Q: The target is Asp3, a protein of the accessory Sec system of Streptococcus, which helps export serine-rich adhesins; the sequence may cover only one domain. The binder is a nanobody of 117 residues. Both are numbered sequentially along the chains shown, not by an antibody scheme.
Target sequence: MNNRIYWRQDSRSTYLYGTELEFRGDSVYFKNELMPSGNLIHSWYSRTNYQRDREQPQLPVLFRNKRYSLRLVADVMPEGTVYLQIDFYNRSDETIQTKILRSDEDHFTYPNGAFSYAIHLFNANVTELLFHHIDLSSL
Starting nanobody: QVQLQESGGGLVQPGGSLRLSCAASGSLSSFGTVGWYRQAPGKQRELVAAIDSDGGTLYADSVKGRFTISRDNAKNTVYLQMNSLKPEDTAVYYCTAYRSRERYRYWGQGTQVTVSS
How does the starting design sit?

A: No laboratory binding data stand behind any of this: structures and outcomes alike are computed. In the model, all three CDRs and part of the framework face the target. In CDR1, Gly32 hydrogen-bonds Thr98 of the target through its backbone, and Thr33 bonds Gln85. In CDR2, Asp52, Ser53 and Asp54 line up along target residues Gln97 to Ile100. In CDR3, Ser100 bonds Asp87, Arg101 packs against Asp93, and Arg105 bonds the backbone of Gly38. Framework residues Tyr37, Gln44 and Leu47 reach the loop around target Glu33 to Gly38.

Q: Take a double mutant first: Ser30 to Trp in CDR1 with Asp52 to Asn in CDR2. What happens?

A: Ser30 only grazes target Thr95. Asp52 does more, packing on Thr98, Lys99 and Ile100 while its side chain bonds the backbone of Ile100. The pair is expected to reduce affinity strongly, so the starting design remains the running best. The mutant has no reliable modelled placement, so there are no new contacts to read. Losing a negative charge beside Lys99 may contribute, but the two mutations came together and their shares can't be separated.

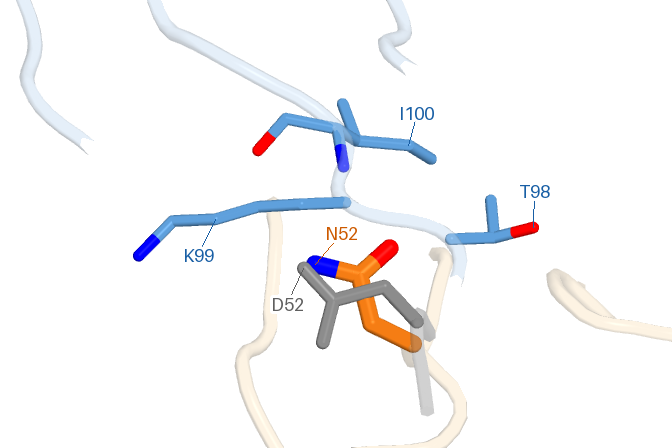
Asp52 to Asn, with the old side chain in gray, the new one in orange and target residues Thr98, Lys99 and Ile100 in blue. Throughout, dashed lines are the polar contacts of just the one model drawn; the text counts only contacts that most of the models share.

Q: Next, Gly32 to Pro in CDR1 together with Ser53 to Ala in CDR2?

A: Both old residues hold Thr98 of the target: Gly32 through its backbone, Ser53 through its backbone and also its side chain, which bonds the backbone of Thr98. This mutant, too, is expected to reduce affinity by a wide margin, and neither mutation is kept. Its pose is too uncertain to interpret. Proline is rigid and alanine lacks serine's hydroxyl, so either could disturb the hold on Thr98, though the pair doesn't show which matters.

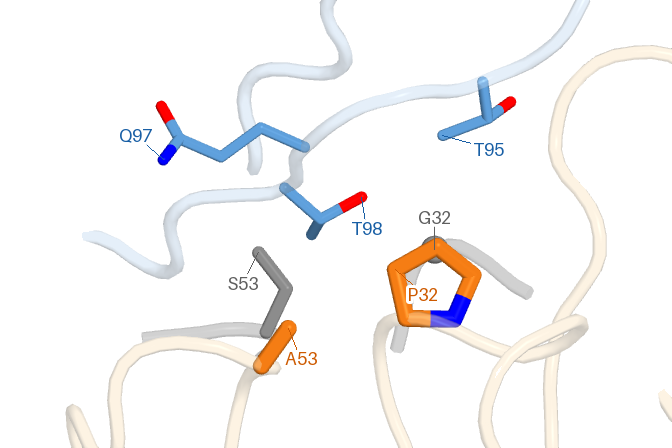
Gly32 to Pro and Ser53 to Ala, near target residues Thr95, Gln97 and Thr98.

Q: What about Arg101 to Leu in CDR3?

A: Arg101 packs against Asp93 in a target loop. Swapping it for leucine is expected to leave affinity about where it was, and the running best stays unchanged. Leu101 still packs on Asp93. Perhaps that packing, rather than the positive charge, is what counts in this model.

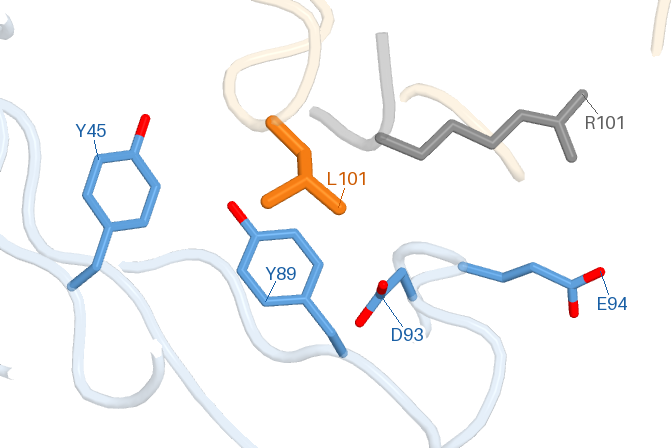
Arg101 to Leu, near target residues Tyr45, Tyr89, Asp93 and Glu94.

Q: And Ser53 to Met, this time alone?

A: Ser53 makes the two hydrogen bonds to Thr98 already described. Here again, little change in affinity is expected, and serine stays. Met53 keeps the backbone bond, loses the side-chain one, and packs on Ile96, Gln97 and Thr98. Elsewhere, Gln44 lets go of the backbone of target Glu33. The added greasy packing may roughly offset the lost polar contacts.

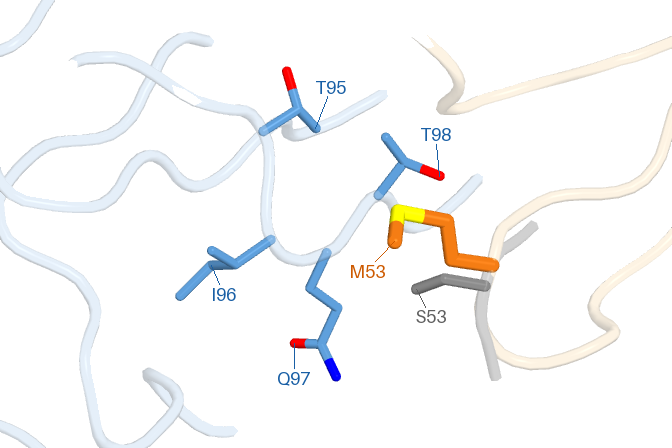
Ser53 to Met, near target residues Thr95, Ile96, Gln97 and Thr98.

Q: Now Tyr98 to Gln, in CDR3?

A: Tyr98 lies loosely near target residues Leu40, Gln85, Asp87 and His120. The mutation is expected to enhance affinity, plainly though not hugely, and Gln98 is carried forward in a new running best. Yet Gln98 itself only skims Thr95. Around it, Ser53 and Arg99 gain backbone-to-backbone hydrogen bonds with Thr98 and Thr95, and the side chain of Tyr37 bonds the backbone of Gly38. Against that, Gly32 loses its bond to Thr98, Tyr37 its packing on target Ser37, and Gln44 its bond to Glu33. With gains and losses so mixed, the contacts don't settle why it improves.

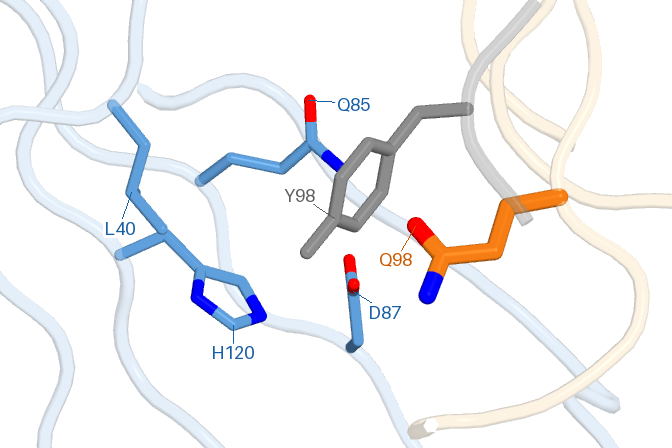
Tyr98 to Gln, near target residues Leu40, Gln85, Asp87 and His120.

Q: On that new background, Thr57 to Asp in CDR2?

A: Thr57 has only a light touch on Arg102, a positively charged target residue. The mutant is expected to reduce affinity severely, and threonine is retained. No trustworthy pose comes with it. On charge alone, aspartate near an arginine might look attractive, so the contacts leave this result unexplained.

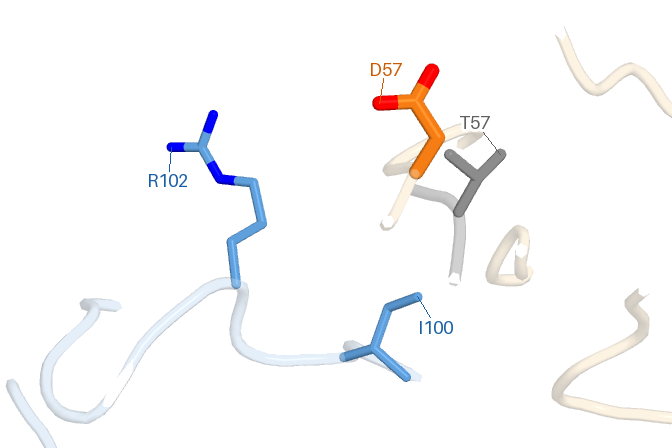
Thr57 to Asp, near target residues Ile100 and Arg102.

Q: Ala50 to Phe, at the start of CDR2?

A: Ala50 is small and just meets Ile100 on the target. A large drop in affinity is expected from the mutation, so alanine stays. The model can't place this mutant with confidence. Phenylalanine is far bulkier, and there may simply be no room for it.

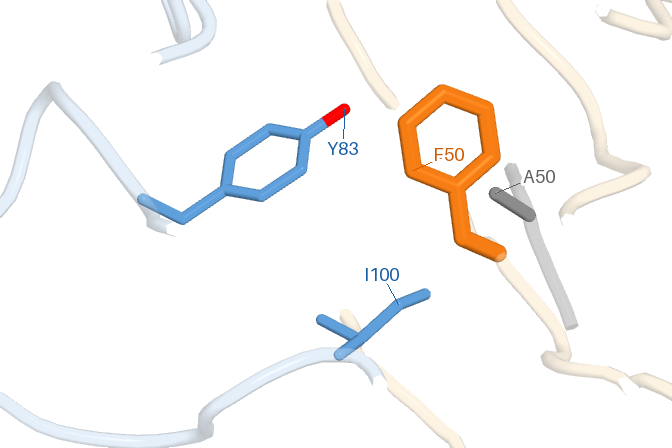
Ala50 to Phe, near target residues Tyr83 and Ile100.

Q: Back to position 101: Arg101 to Met?

A: In the current running best, Arg101 is busier than it was at the start. It packs on target residues Tyr45, Tyr89 and Asp93, forms a salt bridge with target Asp53, bonds the backbone of Arg47 through its side chain, and pairs backbone to backbone with Asp93. Even so, the mutation is expected to make little difference to affinity, and arginine is kept. Met101 holds all three packing contacts but none of the polar ones. Nearby, Thr33 now packs on Gln85, while Tyr37 packs on Ser37 and bonds Tyr83 instead of Gly38; Ser53 and Arg99 lose their backbone pairings. As with leucine, retained packing may be enough to hold the prediction level.

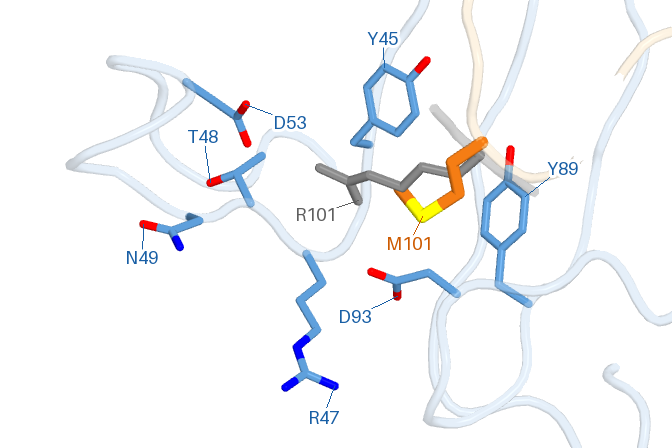
Arg101 to Met, near target residues Tyr45, Arg47, Thr48, Asn49, Asp53, Tyr89 and Asp93.

Q: Two histidines in CDR1, Gly32 to His and Thr33 to His?

A: Gly32 now brushes Thr95 and Thr98, while Thr33 bonds Thr98 through both backbone and side chain. Together, the mutations are expected to reduce affinity greatly, and both are discarded. No dependable arrangement emerges for the new side chains. Two bulky rings replacing two small residues may crowd this contact, but the pair can't say which histidine is at fault.

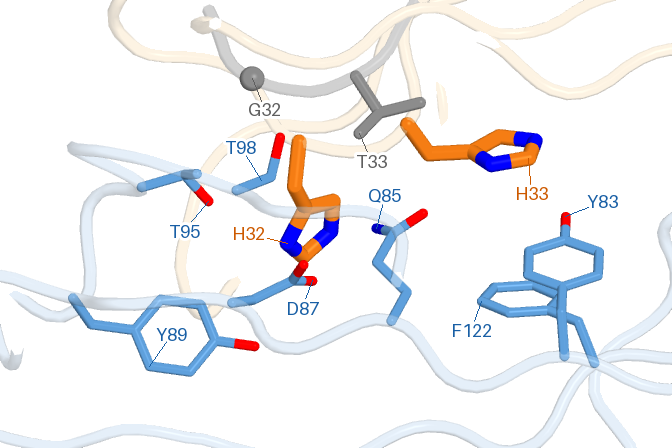
Gly32 to His and Thr33 to His, laid onto the earlier design's pose, near target residues Tyr83, Gln85, Asp87, Tyr89, Thr95, Thr98 and Phe122.

Q: Arg101 to His, then?

A: The arginine being replaced has the same packing, salt bridge and hydrogen bonds as before the methionine mutant. Histidine is expected to reduce affinity sharply, and arginine remains. The mutant's pose is unreliable, so its contacts can't be compared. Lost charge is a poor explanation, because uncharged leucine and methionine both hold level; the cause stays open.

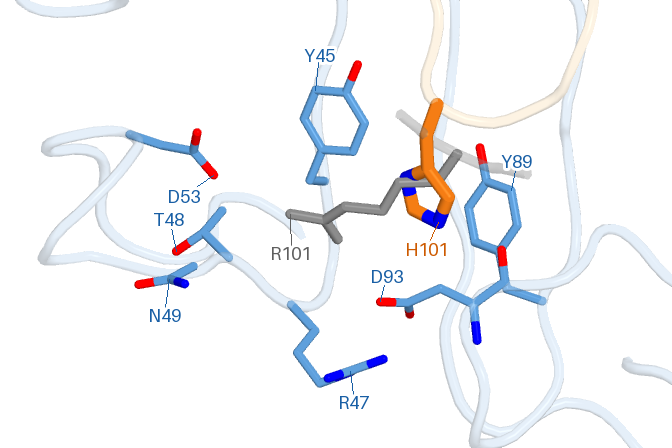
Arg101 to His, near target residues Tyr45, Arg47, Thr48, Asn49, Asp53, Tyr89 and Asp93.

Q: Gly32 to Ala in CDR1 with Ser100 to Arg in CDR3?

A: Gly32 lightly meets Thr95 and Thr98. Ser100 sits close to Tyr89, Asp93, Glu94 and Thr95 without a firm contact. The double mutant is expected to reduce affinity heavily, so neither mutation goes forward. It, too, lacks a believable placement. Arginine near two acidic target residues might seem promising, yet any such attraction doesn't rescue the pair, and the contacts don't show why.

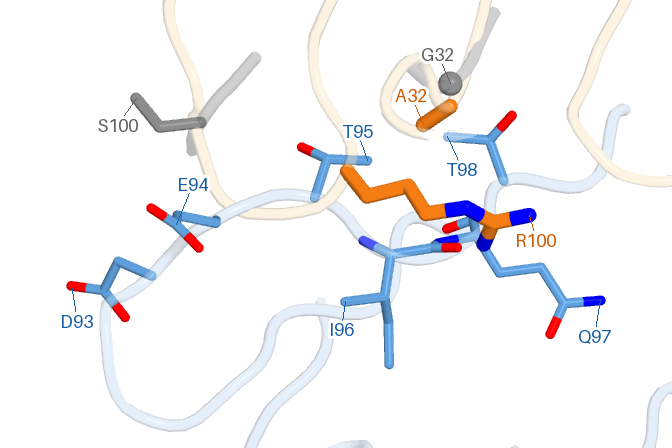
Gly32 to Ala and Ser100 to Arg, laid onto the earlier design's pose, near target residues Asp93, Glu94, Thr95, Ile96, Gln97 and Thr98.

Q: Thr57 again, now to Tyr?

A: Thr57 still only skims Arg102. The tyrosine mutant is expected to reduce affinity by a large amount, and threonine holds its place. Once more, the model offers no firm position for the new side chain. Since aspartate and tyrosine both fare badly, neither charge nor bulk alone accounts for this position.

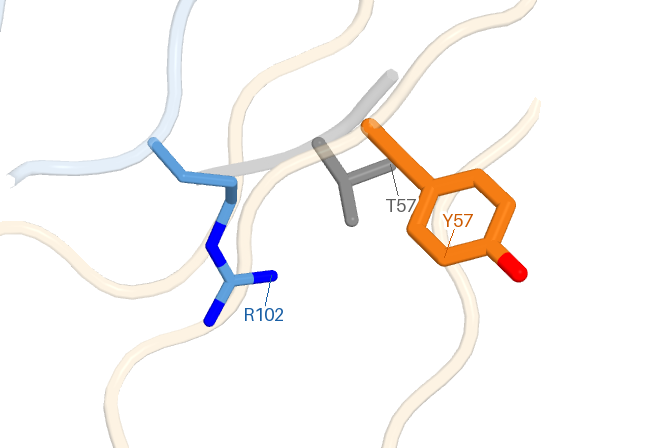
Thr57 to Tyr, near target residue Arg102.

Q: Arg105 to Asn, late in CDR3?

A: Arg105 bonded the backbone of Gly38 in the starting design, but in the running best it has no steady contact with the target. The mutation is expected to enhance affinity plainly, and Asn105 joins Gln98 in the new running best. Asn105 makes no steady contact here either. The one listed gain is at Gln44, whose side chain bonds the backbone of target Leu34. That is thin evidence, so the reason remains unclear.

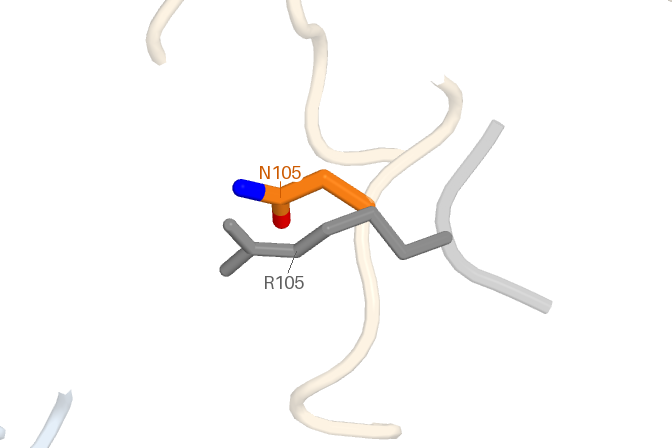
Arg105 to Asn, with no target residue close enough to be drawn.

Q: A pair next: Ser53 to Thr in CDR2 and Gln98 to Trp in CDR3?

A: Ser53 packs on Gln97 and bonds Thr98 through both backbone and side chain. Gln98 now bonds Gln85. Together the mutations are expected to enhance affinity, again by a plain margin, and both are carried forward. Thr53 keeps the packing on Gln97, the backbone pairing with Thr98 and a side-chain bond to that residue's backbone. Trp98 bonds Asp87 and packs on His120 and Phe122. Elsewhere, Thr33 packs on Ile100 and Tyr37 on Ser37, while Tyr37 gives up its bond to Gly38; Gln44 bonds the backbone of Glu33 instead of Leu34 and leaves Pro36. Tryptophan's broad aromatic face probably suits His120 and Phe122, but the credit belongs to the pair.

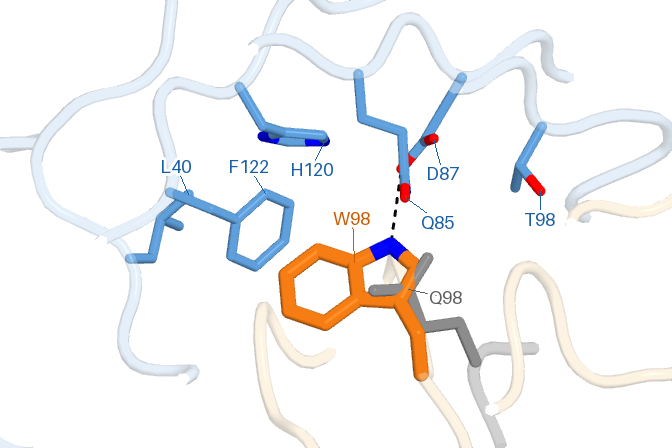
Gln98 to Trp, near target residues Leu40, Gln85, Asp87, Thr98, His120 and Phe122.

Q: Gly56 to Tyr, in CDR2?

A: Gly56 barely reaches Ile100. Its replacement by tyrosine is expected to reduce affinity drastically, and glycine stays. Tyr56 does pack on Lys99, but Thr53 loses its packing on Gln97. The extra bulk may disturb CDR2 more than the new contact helps.

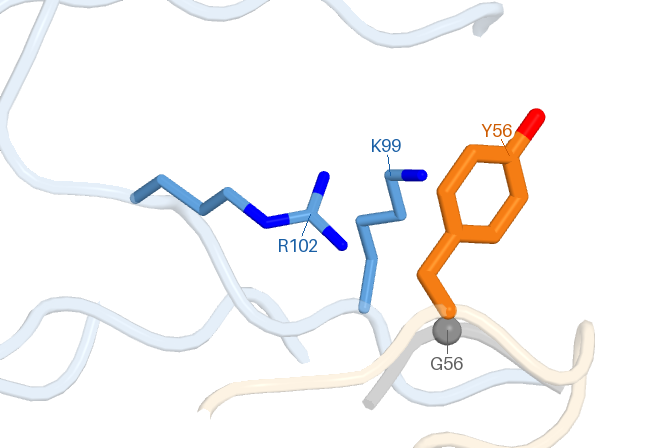
Gly56 to Tyr, near target residues Lys99 and Arg102.

Q: And Gly56 to Trp?

A: The glycine is the same, with its faint contact to Ile100. Tryptophan, too, is expected to reduce affinity profoundly, and it is rejected. Trp56 packs on Arg102, while neighbouring Thr57 loses its backbone hydrogen bond to that residue. Bulk at this position again looks costly, even when it finds a partner.

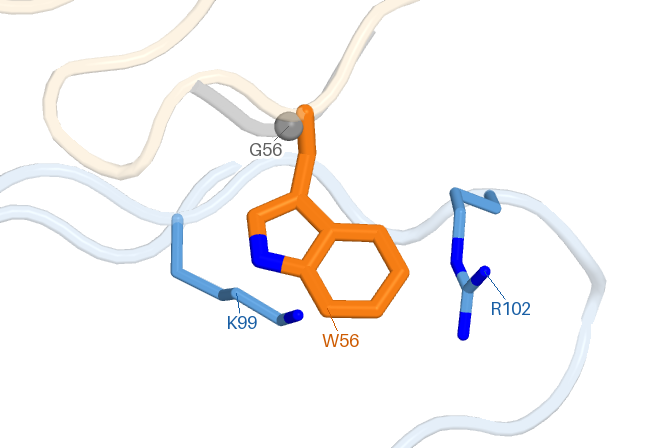
Gly56 to Trp, near target residues Lys99 and Arg102.

Q: Which design stands best overall, and how does it compare with the start?

A: It is the one carrying Ser53 to Thr, Tyr98 to Trp and Arg105 to Asn, and it is expected to have far higher affinity than the starting design. Its interface is modelled with confidence, though whether it truly binds is unknown.
Best design: QVQLQESGGGLVQPGGSLRLSCAASGSLSSFGTVGWYRQAPGKQRELVAAIDTDGGTLYADSVKGRFTISRDNAKNTVYLQMNSLKPEDTAVYYCTAWRSRERYNYWGQGTQVTVSS

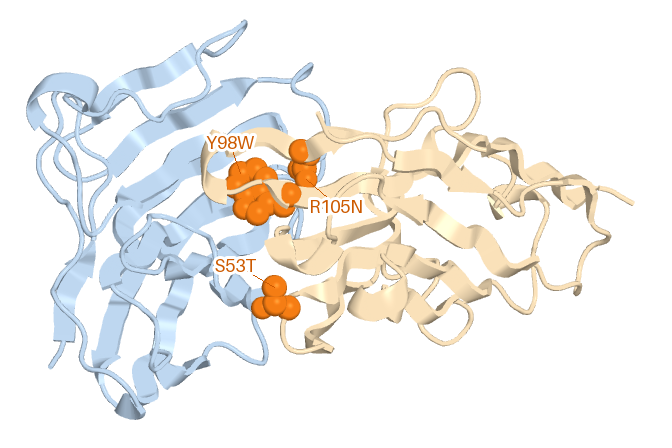
The whole complex, with the target in pale blue, the binder in pale orange and the side chains that differ from the start as orange spheres.

Q: What, then, does this target want from a binder?

A: The predictions favor a CDR2 that lies snugly along target residues Gln97 to Arg102. At position 53 they favor a small hydroxyl side chain, serine or threonine, that can bond the backbone of Thr98; methionine holds level. Asp52 and Asp54 make polar contacts there. Asp52 looks worth keeping, though it was changed only alongside Ser30, and Asp54 is untested. Large aromatics are best avoided at 50 and 56, and Thr57 is best left alone.

In CDR1, small residues at 32 and 33 look safest. That advice is tentative, because every change there came in a pair.

In CDR3, position 98 favors a broad aromatic that also hydrogen-bonds: tryptophan meets Asp87, His120 and Phe122, though it arrived with Thr53. Tyrosine did less well there than glutamine, so being aromatic isn't enough. Position 101 accepts arginine, leucine or methionine, but not histidine. Asparagine is favored over arginine at 105, where it bonds the backbone of Gly38 in the best design. Ser100 bonds Asp87 and Tyr89 and is worth keeping, with the caution that arginine was tried there only beside a change at Gly32.

Arg103, reaching Ser13, Ser43 and Tyr45, and the framework residues Tyr37, Gln44, Arg45 and Leu58 also carry contacts. None of them was varied, so their importance is inferred from the model alone.